Student: How does a binder grip a helical surface made largely of small side chains, such as alanine, valine and serine, with acidic residues alongside? That is the problem posed by this CHASE3 domain-containing protein from Gammaproteobacteria.

The target sequence is: MSGVTETRLKVYQATALFSVLFALVGFSYNVWRLEVTEHNSNVREASFELLLQLAELEQVVYAAHYDRDLERGSPRDGWVKVGLINDLSGTCGEAVVASAAVLKAVWSSNWAQMAEQSSATDAVVTAIDDTRAEVRAVLSTLN

The starting nanobody is: DVQLVESGGGLVQPGGSLRLSCAASESILDIRLMAWYRQGPGEQRELVAVINRRGFAIYADSVKGRFTISRDNAKNMVYLLMSNLRPEDTAVYYCNRGSRGPWGQGTQVTVSS

Folding the sequences together gives this model.
Amino acid sequence: MSGVTETRLKVYQATALFSVLFALVGFSYNVWRLEVTEHNSNVREASFELLLQLAELEQVVYAAHYDRDLERGSPRDGWVKVGLINDLSGTCGEAVVASAAVLKAVWSSNWAQMAEQSSATDAVVTAIDDTRAEVRAVLSTLN
Amino acid sequence: DVQLVESGGGLVQPGGSLRLSCAASESILDIRLMAWYRQGPGEQRELVAVINRRGFAIYADSVKGRFTISRDNAKNMVYLLMSNLRPEDTAVYYCNRGSRGPWGQGTQVTVSS
């Protein structure tokens, strides 16, 4: 009787410990899922804002070059948008950071010539397109 | 998937030079960004240089003026010419298409006396 009672107590204790461990694993999984969902929501929001800023930057470039309209194509507005694109890129991962950095460098080198020189405009538009492609790739990986 | 294989690493003395190569399994003409990254012992991977499809390149501040990235679309190759190497350049160097996986094995560069 004593040996059987002690064995049952050990089984109950092991079962209780096992149940607590499973509950902790389940809770940890749920916490992890909440963090992933919040992260993806932040990345998606930043990505949509990036797509908007990239589209607006492209309008600045076209207004300056094709429309010869330096109010709508103001280099100052372009610098502001390039800065915001770089600030937002960190939320979207290394590929977007890298493409946004290249875009900033291309803009710095070409903003003064883009109204007159199609090669400067093409360089800036290429960098915008490359950054847009990276942002879209990030969006396609989100659930 | 484009497979990228890094090579050209080795042991060099401070002030020496190396040229790293990245061979692609497919044409790189349509790949928008090609980049070199490095990871030192116990450190996070960091961007070293990026080149876009028009040949415009940027560099990390720590390597600017010493390293040159280039791409040869005809040979499907990306290069990193490293000059005036310092002990802090010791790392595994990786070639990647804009930080997208998968990563290759990399090539070890060791700069020591």

Tutor: Small side chains offer shallow places to pack, while acids need water or polar partners. All structures and binding changes here are computed by a prediction model, not measured. Numbering runs sequentially along each chain, without an antibody scheme. Each trial is compared with the working design, the best so far.

Student: Trial 1 is I58R. The nanobody's I58, in CDR2, rests against the target's A101 and V102. What happens?

Tutor: It gives a predicted loss, with no reliable pose. A charged side chain probably suits this nonpolar spot badly.

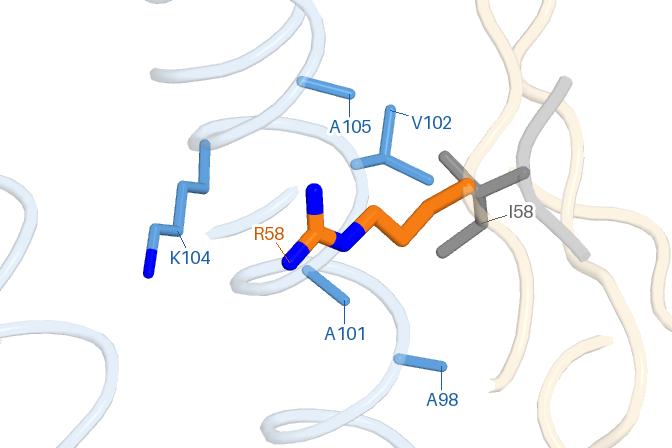
I58R is shown near target A101, V102 and A105, with the old side chain gray, the new one orange and target residues blue. Only one of the repeated predictions is pictured each time, with dashes for its possible hydrogen bonds; the text follows the consensus of the predictions, so the two can differ.

Student: Trial 2 is V50I+N52S+S99T. V50 and N52 in CDR2 both touch target V102, and the nanobody's S99 in CDR3 hydrogen-bonds to target E94.

Tutor: This ranks worse. The placement is too uncertain to read contacts, and no single mutation can be blamed.

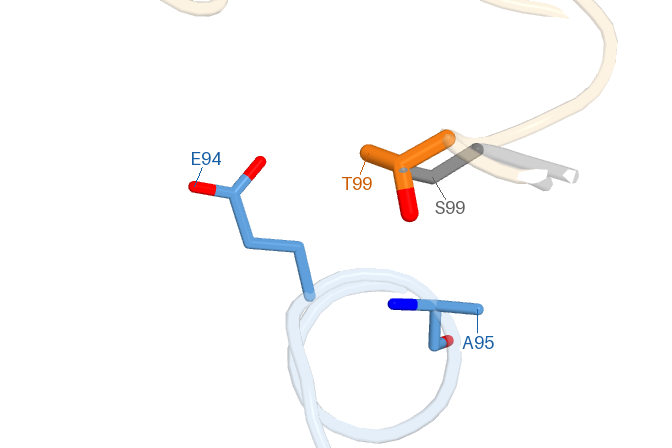
S99T is shown beside target E94 and A95.

Student: Trial 3 is L29S, at a CDR1 position with no consistent target contact.

Tutor: The ranking holds about level. Serine makes no steady contact either, so the position probably lies outside the interface.

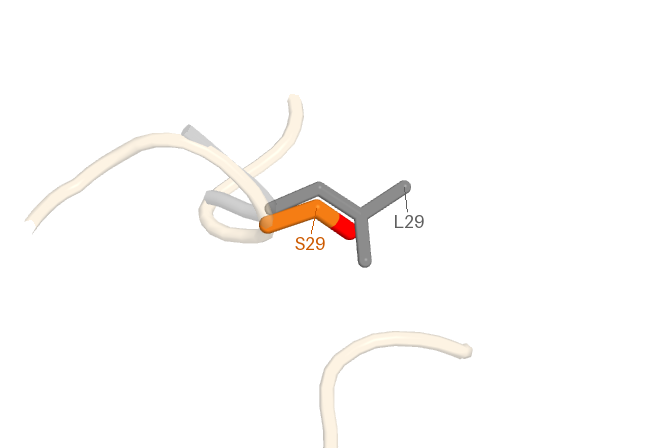
L29S is shown with no target residue close enough to draw.

Student: Trial 4 is R53Y+F56L+I58W, all in CDR2. R53 touches target T126 and forms a salt bridge with D130, F56 covers A105, V106 and S109, and I58 meets A101 and V102.

Tutor: The variant is a poorer predicted binder and has no trustworthy pose. Losing the charge pair or reshaping the packing could each be responsible.

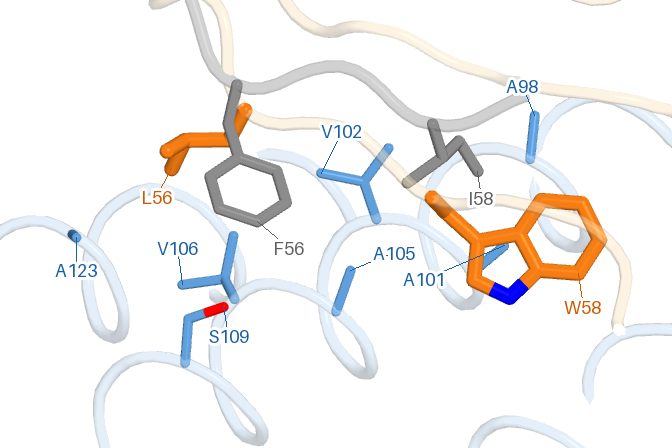
I58W and F56L are shown near target A101, V102, A105, V106 and S109.

Student: Trial 5 is F56N, replacing that ring over target A105, V106 and S109 with a small amide.

Tutor: Predicted binding is little changed. N56 touches just V106, and R53 loses its packing against target T126, so the phenyl ring's broader contact apparently adds little. The starting sequence remains the working design.

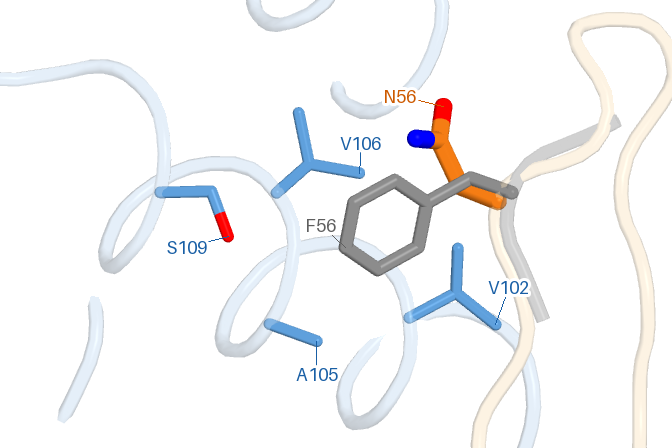
F56N is shown with target V102, A105, V106 and S109.

Student: Trial 6 is F56Y, adding a hydroxyl to the same ring.

Tutor: That brings a predicted gain and becomes the working design. Y56 lies against target V106 and A123 and hydrogen-bonds to N110. The likely advantage is a polar tip that reaches a partner while the ring still packs.

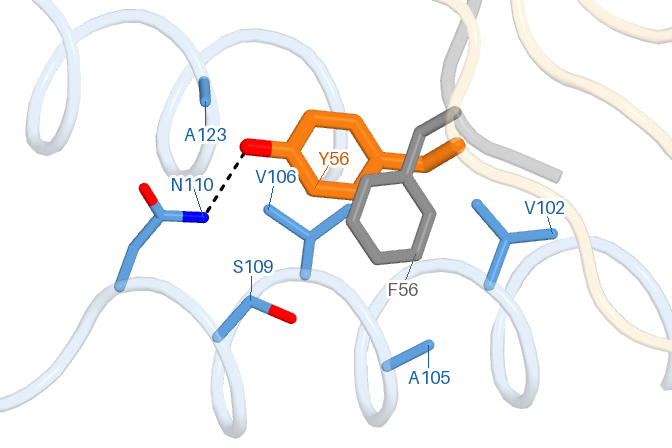
F56Y is shown with target V106, S109, N110 and A123.

Student: Trial 7 is L33V+Y56M+R100I. L33 in CDR1 touches the target's S99, Y56 bonds to N110, and R100 in CDR3 pairs with target E134.

Tutor: The predicted loss is large, and no dependable pose emerges. Methionine cannot replace tyrosine's hydrogen bond, which may contribute, but the other mutations could matter too.

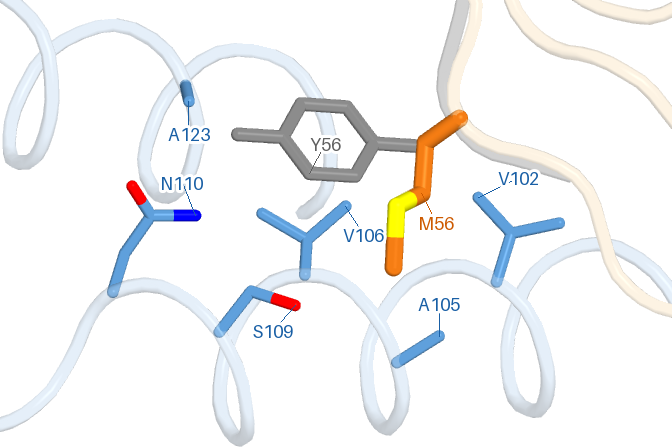
Y56M, with the variant laid onto the earlier design's pose, is shown near target V106, N110 and A123.

Student: Trial 8 is R100Y alone, replacing the arginine that forms a salt bridge with target E134.

Tutor: It ranks about the same and is not kept. Y100 only grazes target A95 and V138, suggesting that this salt bridge is dispensable.

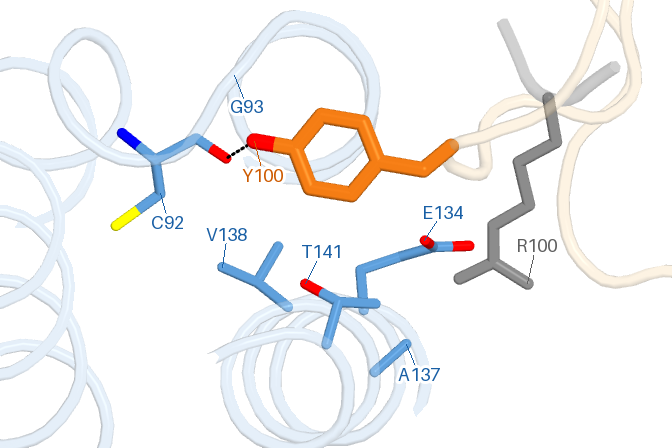
R100Y is shown near target E134, A137 and V138.

Student: Trial 9 is G98L+S99G+R100Y in CDR3. G98 brushes target A95, the nanobody's S99 hydrogen-bonds to E94, and R100 pairs with E134.

Tutor: The result is a large predicted gain, and all three mutations enter the working design. L98 packs against target E94, A95 and A98, G99 skims A95, and Y100 hydrogen-bonds to E134. The nanobody's R32 moves its salt bridge from D130 to E134, and framework Y37 gains a hydrogen bond to E94.

Leucine may cover the small alanines while glycine lets the loop adjust. R100Y alone is neutral, so the gain seems to need one or both of the others, but their shares are unknown.

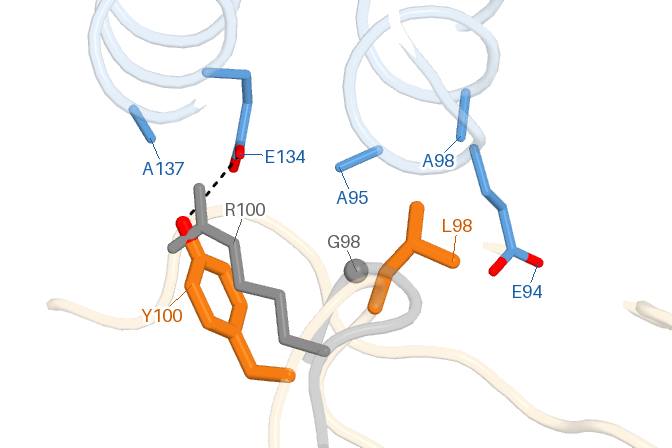
G98L and R100Y are shown with target E94, A95, A98 and E134.

Student: Trial 10 is L33F. In the working design, L33 touches the target's A98 and S99.

Tutor: This is a better predicted binder, so F33 is carried forward. Its ring spans the target's S99, V102, D130 and E134. V50 gains packing on V102 and Y100 on E134, while Y37 and L98 lose contact with E94. A broad, flat side chain probably bridges the nonpolar and acidic patches better.

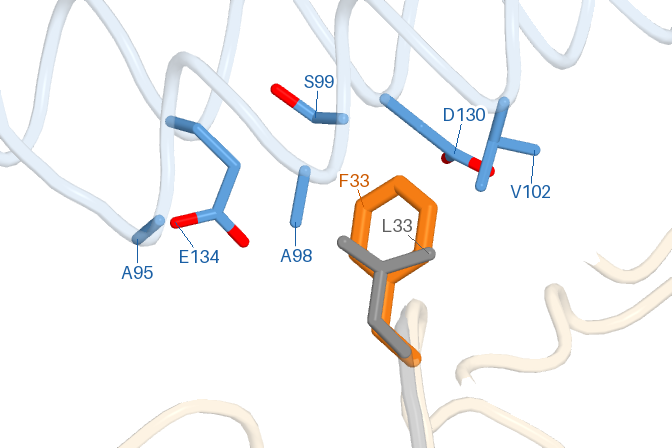
L33F is shown with target S99, V102, D130 and E134.

Student: Trial 11 is Y56T. The tyrosine packs on target V106 and A123 and bonds to N110.

Tutor: Threonine ranks worse. It touches V102, A105 and V106, but its hydroxyl seems to sit on too short a side chain to reach N110. V50 also loses V102, and Y100 loses E134.

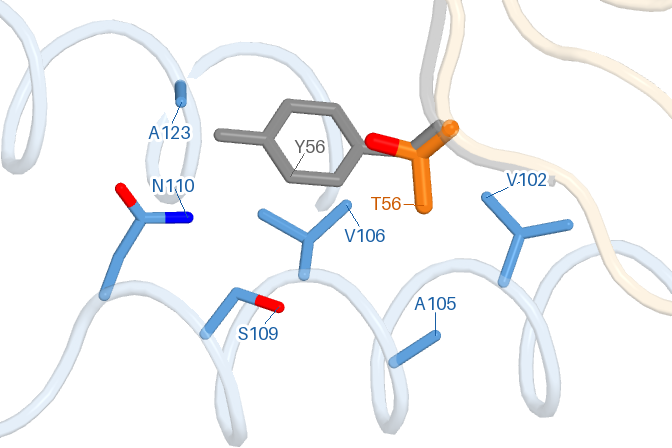
Y56T is shown with target V102, A105, V106 and N110.

Student: Trial 12 is Y56F, keeping the ring that meets target V106 and A123 but removing the hydroxyl that meets N110.

Tutor: It is a far poorer predicted binder. F56 retains the packing without the hydrogen bond. V50 and Y100 lose the same contacts as with threonine, though I58 picks up target A98. Together with trial 6, this points to the hydroxyl as tyrosine's key feature. The contacts don't explain why phenylalanine costs more than threonine.

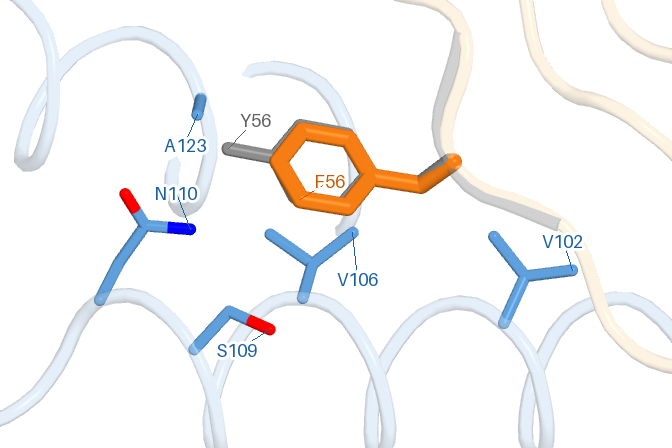
Y56F is shown with target V106, N110 and A123.

Student: Trial 13 is R54Q. This CDR2 arginine lies along target D122, A123 and T126.

Tutor: There is no appreciable predicted change, so R54 stays. Q54 packs on A123 and T126 and hydrogen-bonds to the backbone of A123. Positive charge appears unnecessary here.

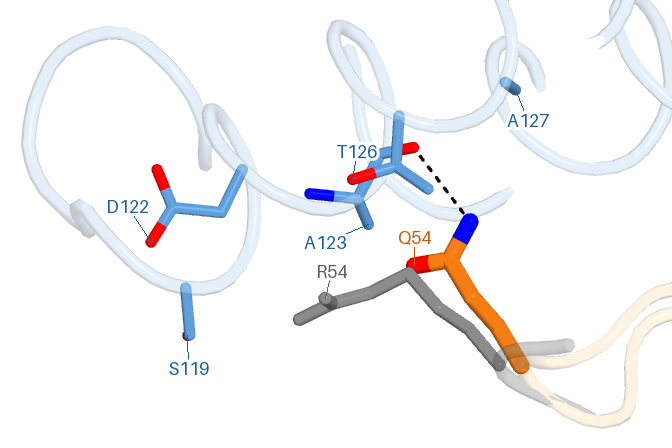
R54Q is shown with target D122, A123 and T126.

Student: Trial 14 is A57V, where the CDR2 alanine makes only glancing contact with target A105.

Tutor: The two rank about equally, and alanine stays. Valine hardly reaches A105 either, so the added bulk probably finds nothing to fill. R54 gains a hydrogen bond to target T126 without evident benefit.

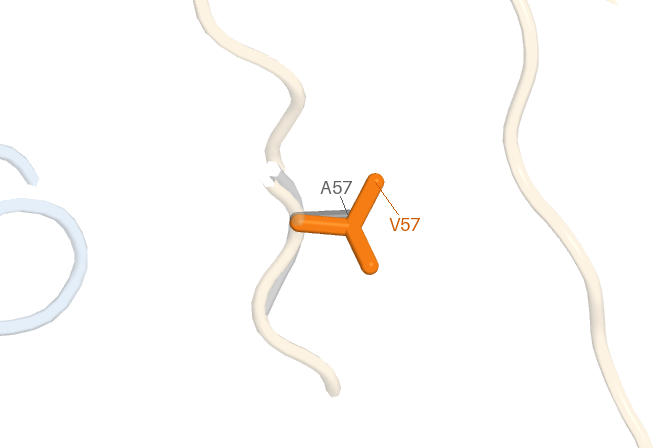
A57V is shown with no target residue near enough to draw.

Student: Trial 15 is R32E. R32 in CDR1 packs against target D130 and A133 and forms a salt bridge with E134.

Tutor: A large predicted loss follows. E32 sits close to D130, acid beside acid, and the pose shifts. F33 leaves V102 and D130 for A95 and A98, V50 loses V102, and R54 pairs with D130. Repulsion and the missing salt bridge are the likely causes.

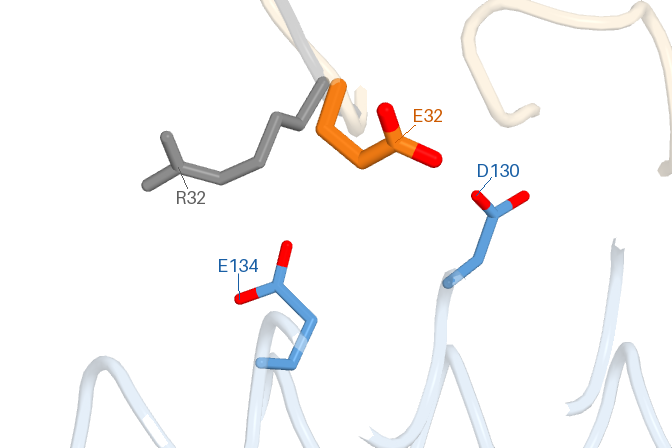
R32E, with the old binder laid onto the new pose, is shown near target D130 and E134.

Student: Trial 16 is F33H, changing the ring that spans the target's S99, V102, D130 and E134.

Tutor: Predicted binding is essentially level, and F33 is retained. H33 packs on S99 and E134 and hydrogen-bonds to E134, while R54 gains a bond to T126. The polar contact may make up for the narrower packing.

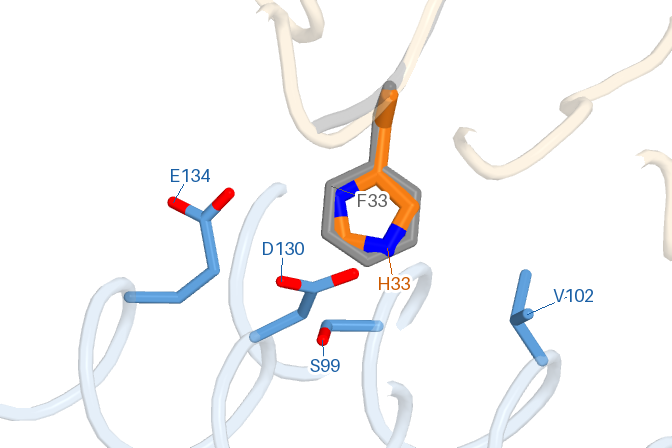
F33H is shown with target S99, V102, D130 and E134.

Student: Trial 17 is R32E+F33M+I58V. R32 pairs with target E134, F33 reaches from S99 and V102 to the acids, and I58 sits on A101 and V102.

Tutor: It ranks far worse. E32 again crowds D130, and R53 loses its salt bridge to that residue. M33 touches S99, V102 and D130, and V58 keeps isoleucine's partners. R32E alone causes a large predicted loss, making it the main suspect, though the others may contribute.

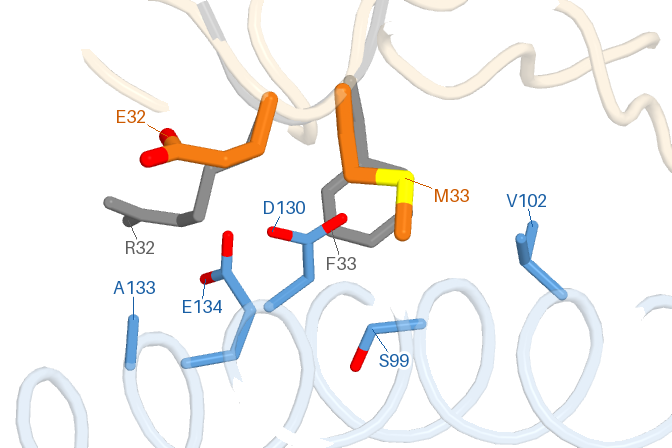
F33M and R32E are shown with target S99, V102, D130, A133 and E134.

Student: Trial 18 is R54L+I58V+L98V. R54 touches target D122, A123 and T126, I58 touches A101 and V102, and L98 touches A95 and A98.

Tutor: The ranking hardly moves, so the working design stands. L54 keeps A123 and T126, V58 keeps both partners, and V98 adds E94. Y37 regains E94, V50 trades V102 for A98, and Y100 loses E134. Smaller nonpolar side chains seem tolerated, although gains and losses could be cancelling.

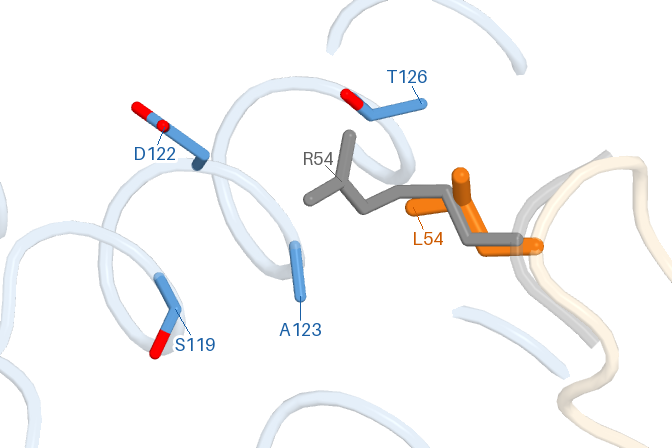
R54L is shown with target D122, A123 and T126.

Student: Which design is best overall?

Tutor: The one from trial 10, carrying L33F+F56Y+G98L+S99G+R100Y. It ranks far better than the start, and its interface is predicted with confidence.

Its sequence is: DVQLVESGGGLVQPGGSLRLSCAASESILDIRFMAWYRQGPGEQRELVAVINRRGYAIYADSVKGRFTISRDNAKNMVYLLMSNLRPEDTAVYYCNRLGYGPWGQGTQVTVSS

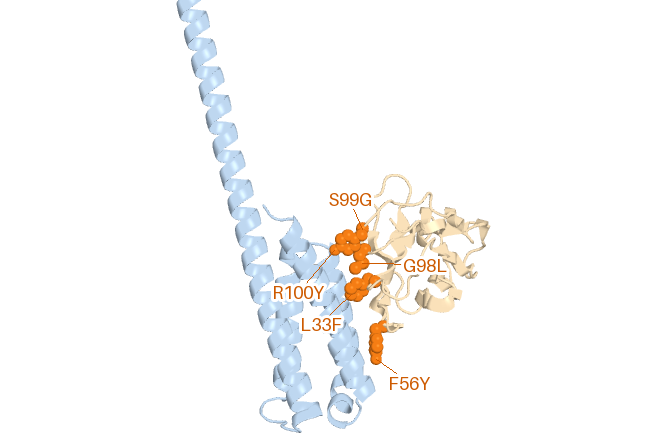
The final complex is shown with the target pale blue, the binder pale orange and side chains that differ from the start as orange spheres.

Student: So what does this target want from a binder?

Tutor: The predictions favor a nonpolar centre with well-placed polar partners around it. At binder position 56 they favor tyrosine, which packs on target V106 and A123 while reaching N110. At 33 they favor a ring, phenylalanine or histidine, between the target's S99 and E134. Arginine at 32 suits the acidic D130 and E134 patch, where R53 also pairs, though R53 is never changed alone.

V50, N52 and I58 surround target V102, and a modest nonpolar side chain seems to suit 58. In CDR3, L98, G99 and Y100 are favored as a set, covering the target's A95 and A98 and bonding to E134. Positions 29, 54 and 57 tolerate the replacements tried.

The predictions argue against an acid at 32, arginine at 58, and any side chain at 56 that gives up the hydrogen bond to N110.